Designing a nanobody against a death-on-curing family toxin

The target is a type II toxin-antitoxin system death-on-curing family toxin from Methanoregula sp.

Target sequence, possibly one domain of the protein: MSDLSVERVVVIHNDIIEEYGGERGVRDLATIENLIYYRLDCKGTIFYKASIVLHSICTEHPFIDGNKRTAFVVADNLLKDGGYCIQTSNDEVVKFMLEVAQYTHTIASVEKWIKENAFLQTA

Starting nanobody, numbered sequentially along the chain rather than by an antibody scheme: QVQLQESGGGLVQPGGSLRLSCAASGSISSGDMVGWYRQAPGKQREPVAISSPGGKTSYAEPVKGRFTISRDNAQNKVYLQMNSLKPEDTAVYYCWLLGSTGSTGSWGQGTQVTVSS

The two are predicted to dock like this:
Amino acid sequence: MSDLSVERVVVIHNDIIEEYGGERGVRDLATIENLIYYRLDCKGTIFYKASIVLHSICTEHPFIDGNKRTAFVVADNLLKDGGYCIQTSNDEVVKFMLEVAQYTHTIASVEKWIKENAFLQTA
Amino acid sequence: QVQLQESGGGLVQPGGSLRLSCAASGSISSGDMVGWYRQAPGKQREPVAISSPGGKTSYAEPVKGRFTISRDNAQNKVYLQMNSLKPEDTAVYYCWLLGSTGSTGSWGQGTQVTVSS
Repeated sequence: MSDLSVERVVVIHNDIIEEYGGERGVRDLATIENLIYYRLDCKGTIFYKASIVLHSICTEHPFIDGNKRTAFVVADNLLKDGGYCIQTSNDEVVKFMLEVAQYTHTIASVEKWIKENAFLQTA
Repeated sequence: QVQLQESGGGLVQPGGSLRLSCAASGSISSGDMVGWYRQAPGKQREPVAISSPGGKTSYAEPVKGRFTISRDNAQNKVYLQMNSLKPEDTAVYYCWLLGSTGSTGSWGQGTQVTVSS
């Protein structure tokens, strides 16, 4: 099991709302639980698992607000557990997350984008 | 599944250099992520150097400036040039290739690098 937990995801969401505004809250806890306990219990690299996280939170909307930002930050946190991070401009992140939210990406295309923008985490 | 075989490890004195090679049984494309990991005794396997799709490279902080990853896609080879070697670089070094999305990637069997006087 990864270090990512339901509690950690909710804490990240709360922090996002506190910093950027919007309504705090979990709309669909079961989506978060299924993601953590079942969908991430799979074979695959950290890049694949991050793509599942990013895509699921962004498109299934388990939170009232902040799903795009929460999806990105949770995925980046999972990559950091593996020694990686996403490194690209804020404008590119916003553009990509809007595309994902509009259902124009699959888990596979998200993984490709993550791999293209992955760097080893520096100290 | 692509098979990977490392070579070029060995015993070297501190300050010395080694060049690791990794031969792939299949094609390496520009869209593949390739890299080197290492595992020191009693530690978890850690990434050392990666070459991302699009030609970007990045390095773990302890090796930055001393190690250089390169690849020769025409010959299906990946290299790690290791300069200014230190005792803390002692580890088994693994070649790694991640091609298709959703894959687990492919690992080599590893090559031992020992830096000791």

However plausible they seem, all structures and binding effects here are computed, not measured.

We begin with the starting nanobody as the reference. Replacing its Ile50 with Tyr greatly decreases the predicted affinity. Ile50, in CDR2, rests against the target's Tyr84 and Leu120, whereas the variant has no reliable docked position. A tyrosine ring is probably too bulky for this hydrophobic spot.

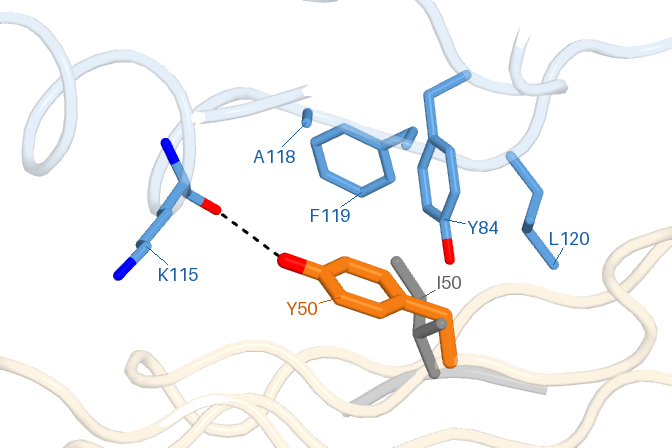
Ile50 to Tyr near target Tyr84 and Leu120, with the old side chain gray, the new one orange and target residues blue. These views use one predicted model apiece and draw its polar contacts as dashes; only those that persist from model to model count as bonds in the text.

Round two combines Met33 to Trp with Tyr59 to Leu, and the complex is predicted to bind far less tightly than the reference. Met33, in CDR1, lies against the target's Phe47 and Lys115, while Tyr59, in CDR2, only grazes target Leu120. The variant cannot be placed with confidence. Rigid tryptophan may not fit where flexible methionine does, but either replacement could be responsible.

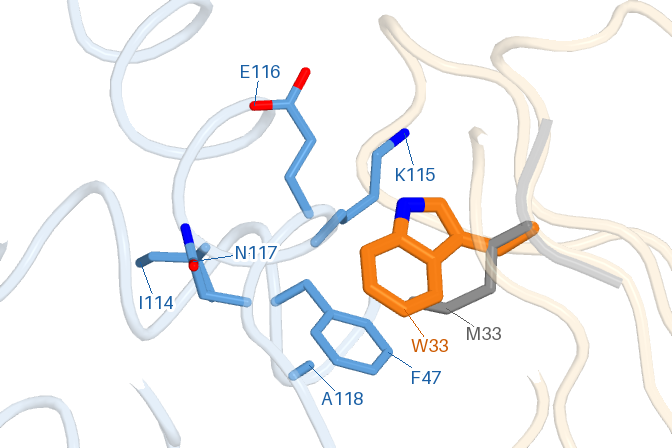
Met33 to Trp, laid onto the reference pose, near target Phe47 and Lys115.

Ser52 to Arg with Ser58 to Asn, both in CDR2, strongly destabilizes the modelled complex. Ser52 hydrogen bonds to the backbone of target Ala118. Ser58 bonds to the backbone of target Leu120 and touches that residue and Phe119. No dependable binding geometry remains, perhaps because these small serines approach the target strand more closely than their replacements can.

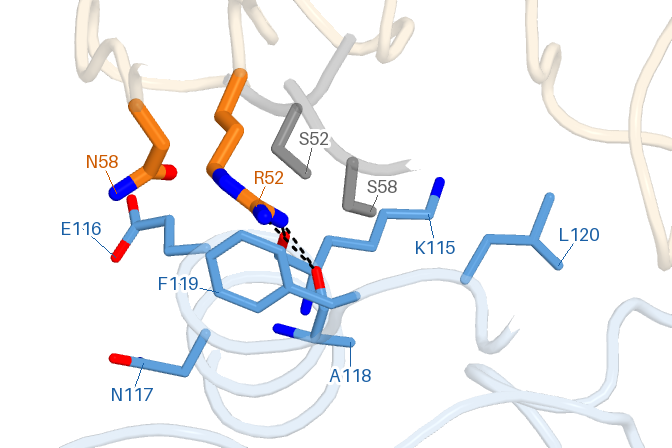
Ser52 to Arg and Ser58 to Asn beside target Ala118, Phe119 and Leu120.

For the Ser52 to Asn variant, the predicted strength of binding grows. Asparagine keeps the hydrogen bond to the target's Ala118 backbone and adds one to the Glu116 backbone. Its short amide side chain offers more bonding groups than a hydroxyl, which likely explains the gain. This variant becomes the reference.

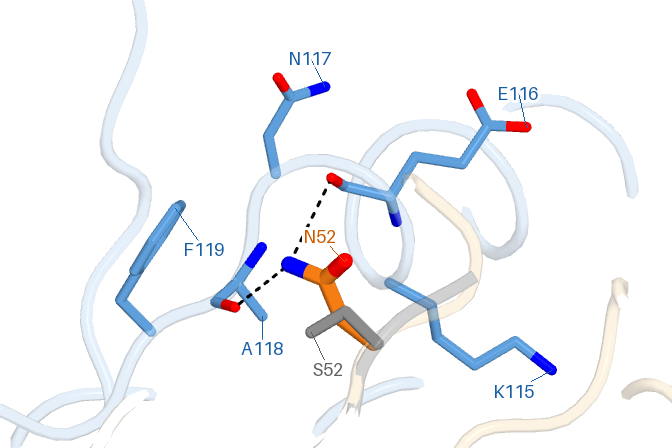
Ser52 to Asn beside target Glu116 and Ala118.

Ser58 to Leu, together with Gly99 to Lys in CDR3, is predicted to disfavor binding. Leu58 still touches target Phe119 but has no hydroxyl for the Leu120 backbone, and Lys99 loses the backbone hydrogen bond that glycine makes to target Lys115. The nanobody shifts. Its Tyr37 trades target Tyr84 for Leu120 and its Arg45 bonds to Thr122, while its Pro47 leaves Leu120 and Ile50 leaves Tyr84. The new contacts apparently do not repay the losses.

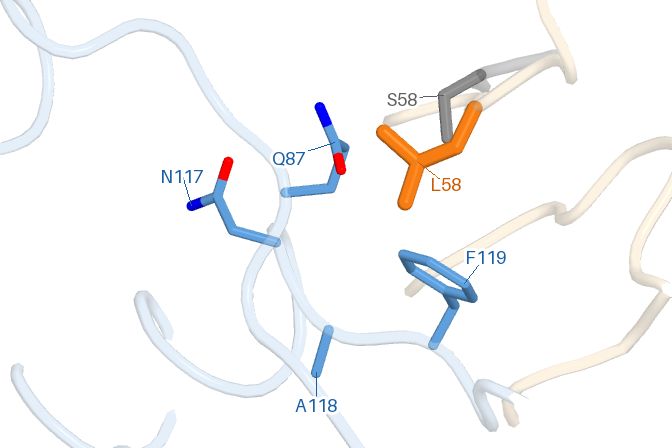
Ser58 to Leu near target Ala118 and Phe119, with the old binder laid onto the new pose.

Introducing Asn52 to Arg and Gly99 to Trp sharply lowers the expected affinity. The reference uses these positions to bond with the target's Glu116, Ala118 and Lys115, but the variant finds no convincing pose. Both designs with Arg52 have now fared poorly, which suggests it is too long, although it has a companion replacement each time.

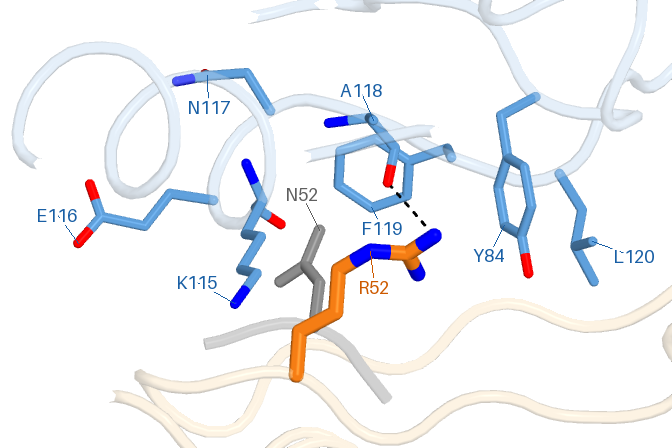
Asn52 to Arg near target Glu116 and Ala118.

With Met33 to Trp and Pro53 to Arg, the complex is expected to bind much less tightly. Pro53, in CDR2, sits against the target's Lys115 and Glu116, and Met33 also touches Lys115. Again the placement is uncertain. Crowding by tryptophan or the loss of proline's hold on the loop shape could each explain it.

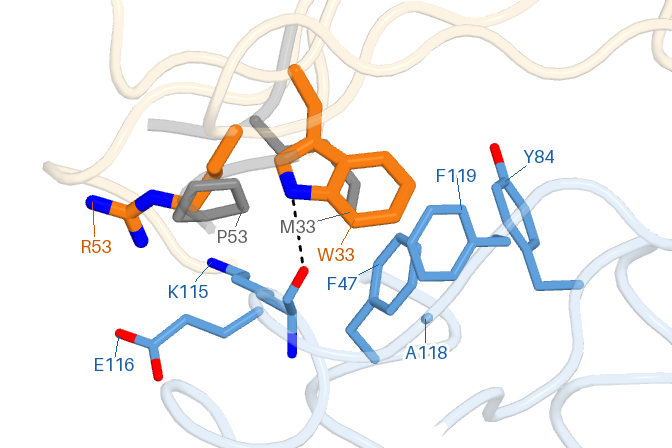
Met33 to Trp and Pro53 to Arg near target Phe47, Lys115 and Glu116.

Round eight pairs Ile50 to Val with Ser103 to His, which stabilizes the predicted complex. Valine preserves the contacts with target Tyr84 and Leu120. In CDR3, Ser103 only brushes the target's Gly44 and Thr45, whereas His103 forms a backbone-to-backbone hydrogen bond with Thr45, leans on Tyr48 and bonds to Glu111. The binder's Ser100 and Gly102 also gain backbone bonds to target Lys115, and its Glu61 reaches Ala123. The contacts point toward CDR3 as the source of the gain, though neither replacement is tested alone. Both enter the reference.

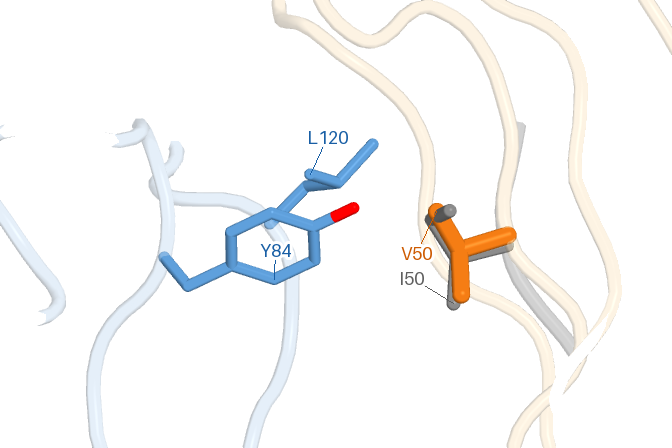
Ile50 to Val against target Tyr84 and Leu120.

For the Met33 to Tyr variant, the computed binding strength shrinks. Tyrosine retains target Phe47 and Lys115, adds Tyr84 and hydrogen bonds to the Ala118 backbone, while binder Asn52 gains contact with Phe119. These added contacts do not explain the decline. Taken with the tryptophan variants, the result suggests that an aromatic ring fits poorly here, and Met33 stays.

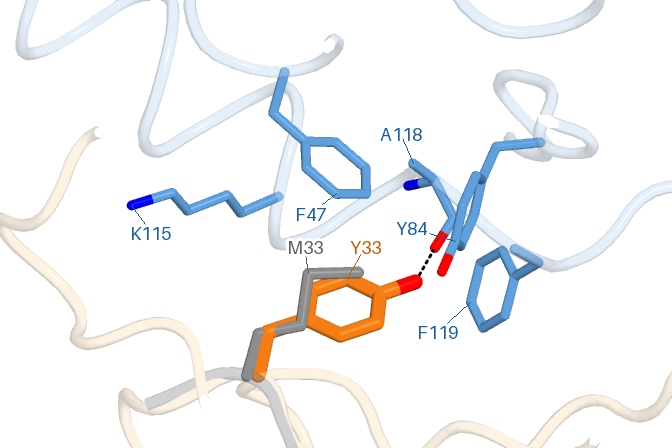
Met33 to Tyr among target Phe47, Tyr84, Lys115 and Ala118.

Trp96 to Tyr and Gly99 to Trp, both in CDR3, strongly disfavor predicted binding. Trp96 lies against target Phe47, but the smaller tyrosine gives this up and only skims Thr45. Trp99 keeps the backbone bond to target Lys115, yet the binder loses the bonds from Ser100 to Lys115 and from His103 to Glu111, along with Glu61's contact with Ala123. Lost aromatic packing and a disturbed loop may both contribute.

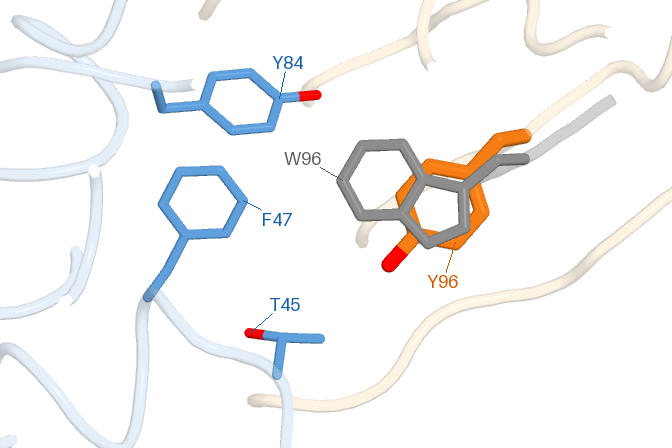
Trp96 to Tyr near target Thr45 and Phe47.

Introducing Gly54 to Arg and Gly99 to Leu increases the predicted affinity. Gly54, in CDR2, has no lasting contact, whereas Arg54 lies along the target's Glu116 and hydrogen bonds to Asn117. A long, positive side chain plausibly suits this acidic, polar patch. Leu99 keeps the backbone bond to target Lys115, so glycine is not essential there. The replacements cannot be credited separately, and both are carried forward.

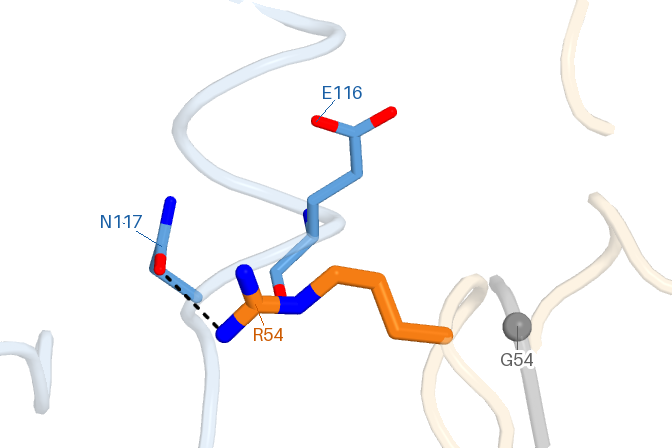
Gly54 to Arg beside target Glu116 and Asn117.

The variant with Ser58 to Leu and Tyr59 to Leu is predicted to bind far less tightly than this reference, and its docking is unresolved. Tyr59 has little contact with target Leu120, but Ser58 bonds to its backbone, which a leucine side chain cannot do. That loss is a reasonable suspect, though Leu59 also appears in an earlier poor variant.

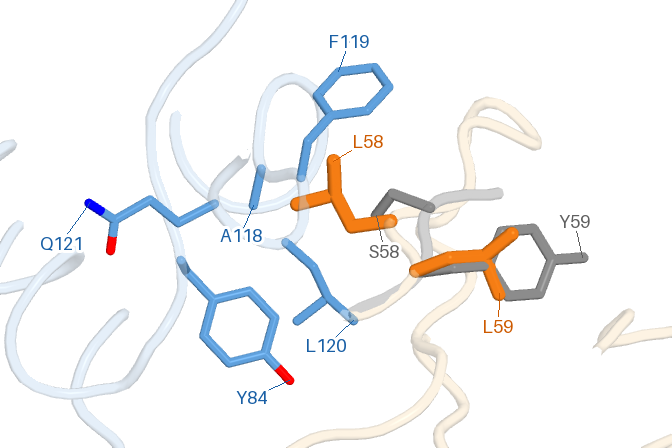
Ser58 to Leu and Tyr59 to Leu, laid onto the reference pose, near target Phe119 and Leu120.

Val50 to Asp severely destabilizes the computed complex, leaving no trustworthy pose. Aspartate is close to valine in size, so the likely problem is the cost of burying a charge against the target's Tyr84 and Leu120.

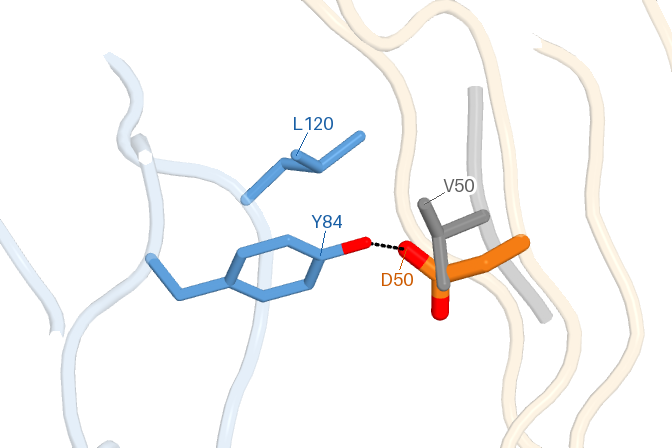
Val50 to Asp near target Tyr84 and Leu120.

For the Thr104 to Asp variant, the predicted binding strength holds about steady. This CDR3 position exchanges a contact with target Lys43 for one with Gly44, and no salt bridge to the lysine appears. The position seems tolerant, and the reference keeps Thr104.

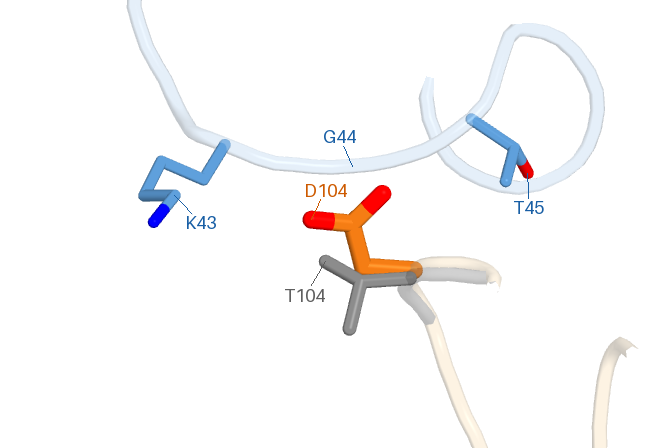
Thr104 to Asp beside target Lys43 and Gly44.

Val50 to Leu with Tyr59 to Lys disfavors binding in the model. Leu50 adds target Phe119 to its contacts with Tyr84 and Leu120, but binder Pro47 loses Tyr84. Lys59, like tyrosine, hardly reaches target Leu120. Leucine's shape may disturb the neighboring packing, or Tyr59 may matter for the nanobody's own structure.

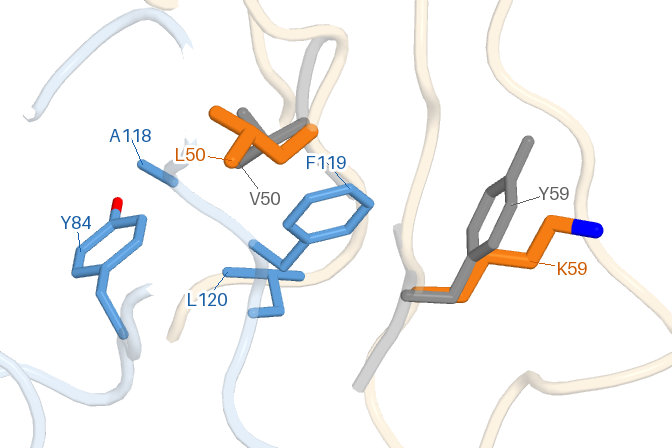
Val50 to Leu and Tyr59 to Lys near target Tyr84, Phe119 and Leu120.

Introducing Val50 to Ile and His103 to Thr leaves the expected affinity essentially unchanged. Ile50 touches target Phe119 as well as Tyr84 and Leu120. Thr103 retains the backbone bond with target Thr45 and the contact with Tyr48 but drops the bond to Glu111, and binder Arg54 loses its bond to Asn117. Either those lost bonds matter little or the added packing offsets them. The reference stands.

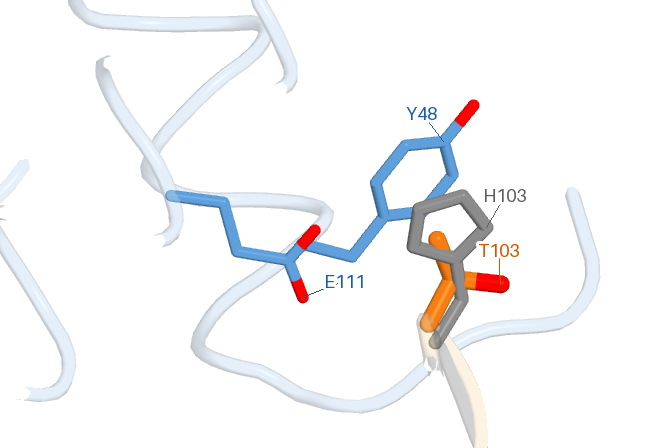
His103 to Thr near target Tyr48 and Glu111.

With Leu98 to His and Gly105 to Arg in CDR3, the complex is predicted to bind far less tightly. His98 keeps leucine's contacts with target Thr45, Phe47 and Lys115 and adds hydrogen bonds to Thr45 and Lys115. Gly105 is only just in touch with Thr45, while Arg105 presses against it and bonds to target Tyr84. Meanwhile, the binder's Tyr37 and Pro47 lose Tyr84, and its Arg54 loses the Asn117 bond. Arginine may displace the framework from Tyr84, or histidine may be too polar beside Phe47.

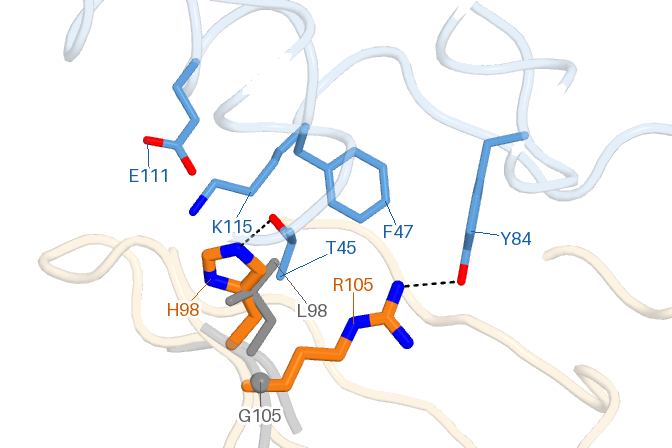
Leu98 to His and Gly105 to Arg near target Thr45, Phe47, Tyr84 and Lys115.

The best design overall comes from round eleven and carries Ile50 to Val, Ser52 to Asn, Gly54 to Arg, Gly99 to Leu and Ser103 to His. It is predicted to bind far better than the starting nanobody, with a confidently modelled interface.

Final sequence: QVQLQESGGGLVQPGGSLRLSCAASGSISSGDMVGWYRQAPGKQREPVAVSNPRGKTSYAEPVKGRFTISRDNAQNKVYLQMNSLKPEDTAVYYCWLLLSTGHTGSWGQGTQVTVSS

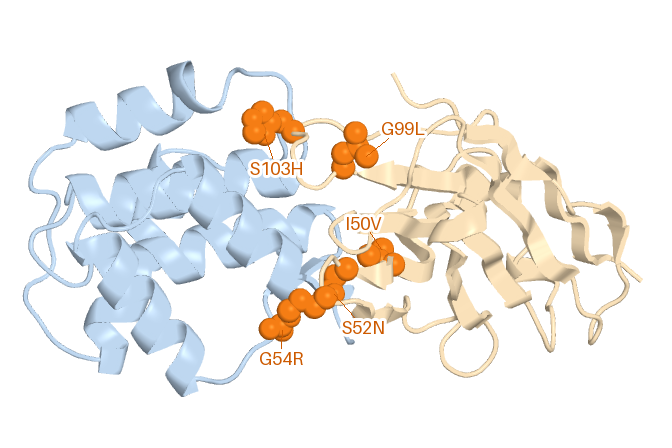
The final complex, with the target pale blue, the binder pale orange and side chains that differ from the start as orange spheres.

The predictions favor a binder that covers the target's hydrophobic residues without crowding them. Target Tyr84 and Leu120 suit Val or Ile at binder position 50, supported by framework Pro47 and a hydrogen bond from Tyr37 to Tyr84. Target Phe47 is best served, among the designs tried, by Met33, Trp96 and Leu98.

Along the target backbone from Glu116 to Leu120, the predictions favor short polar side chains, Asn52 and Ser58, with Pro53 alongside and Arg54 reaching Glu116 and Asn117. CDR3 offers backbone hydrogen bonds to target Lys115, while His or Thr at position 103 meets Thr45 and Tyr48.

The models argue against aromatic rings at binder positions 33 and 50 and against aspartate at 50. Less certainly, since these are tried only in pairs, they disfavor Arg52, Trp99 and replacing Ser58 or Tyr59. Extra contacts alone do not ensure better predicted binding, especially when they come at the expense of the hold on target Tyr84.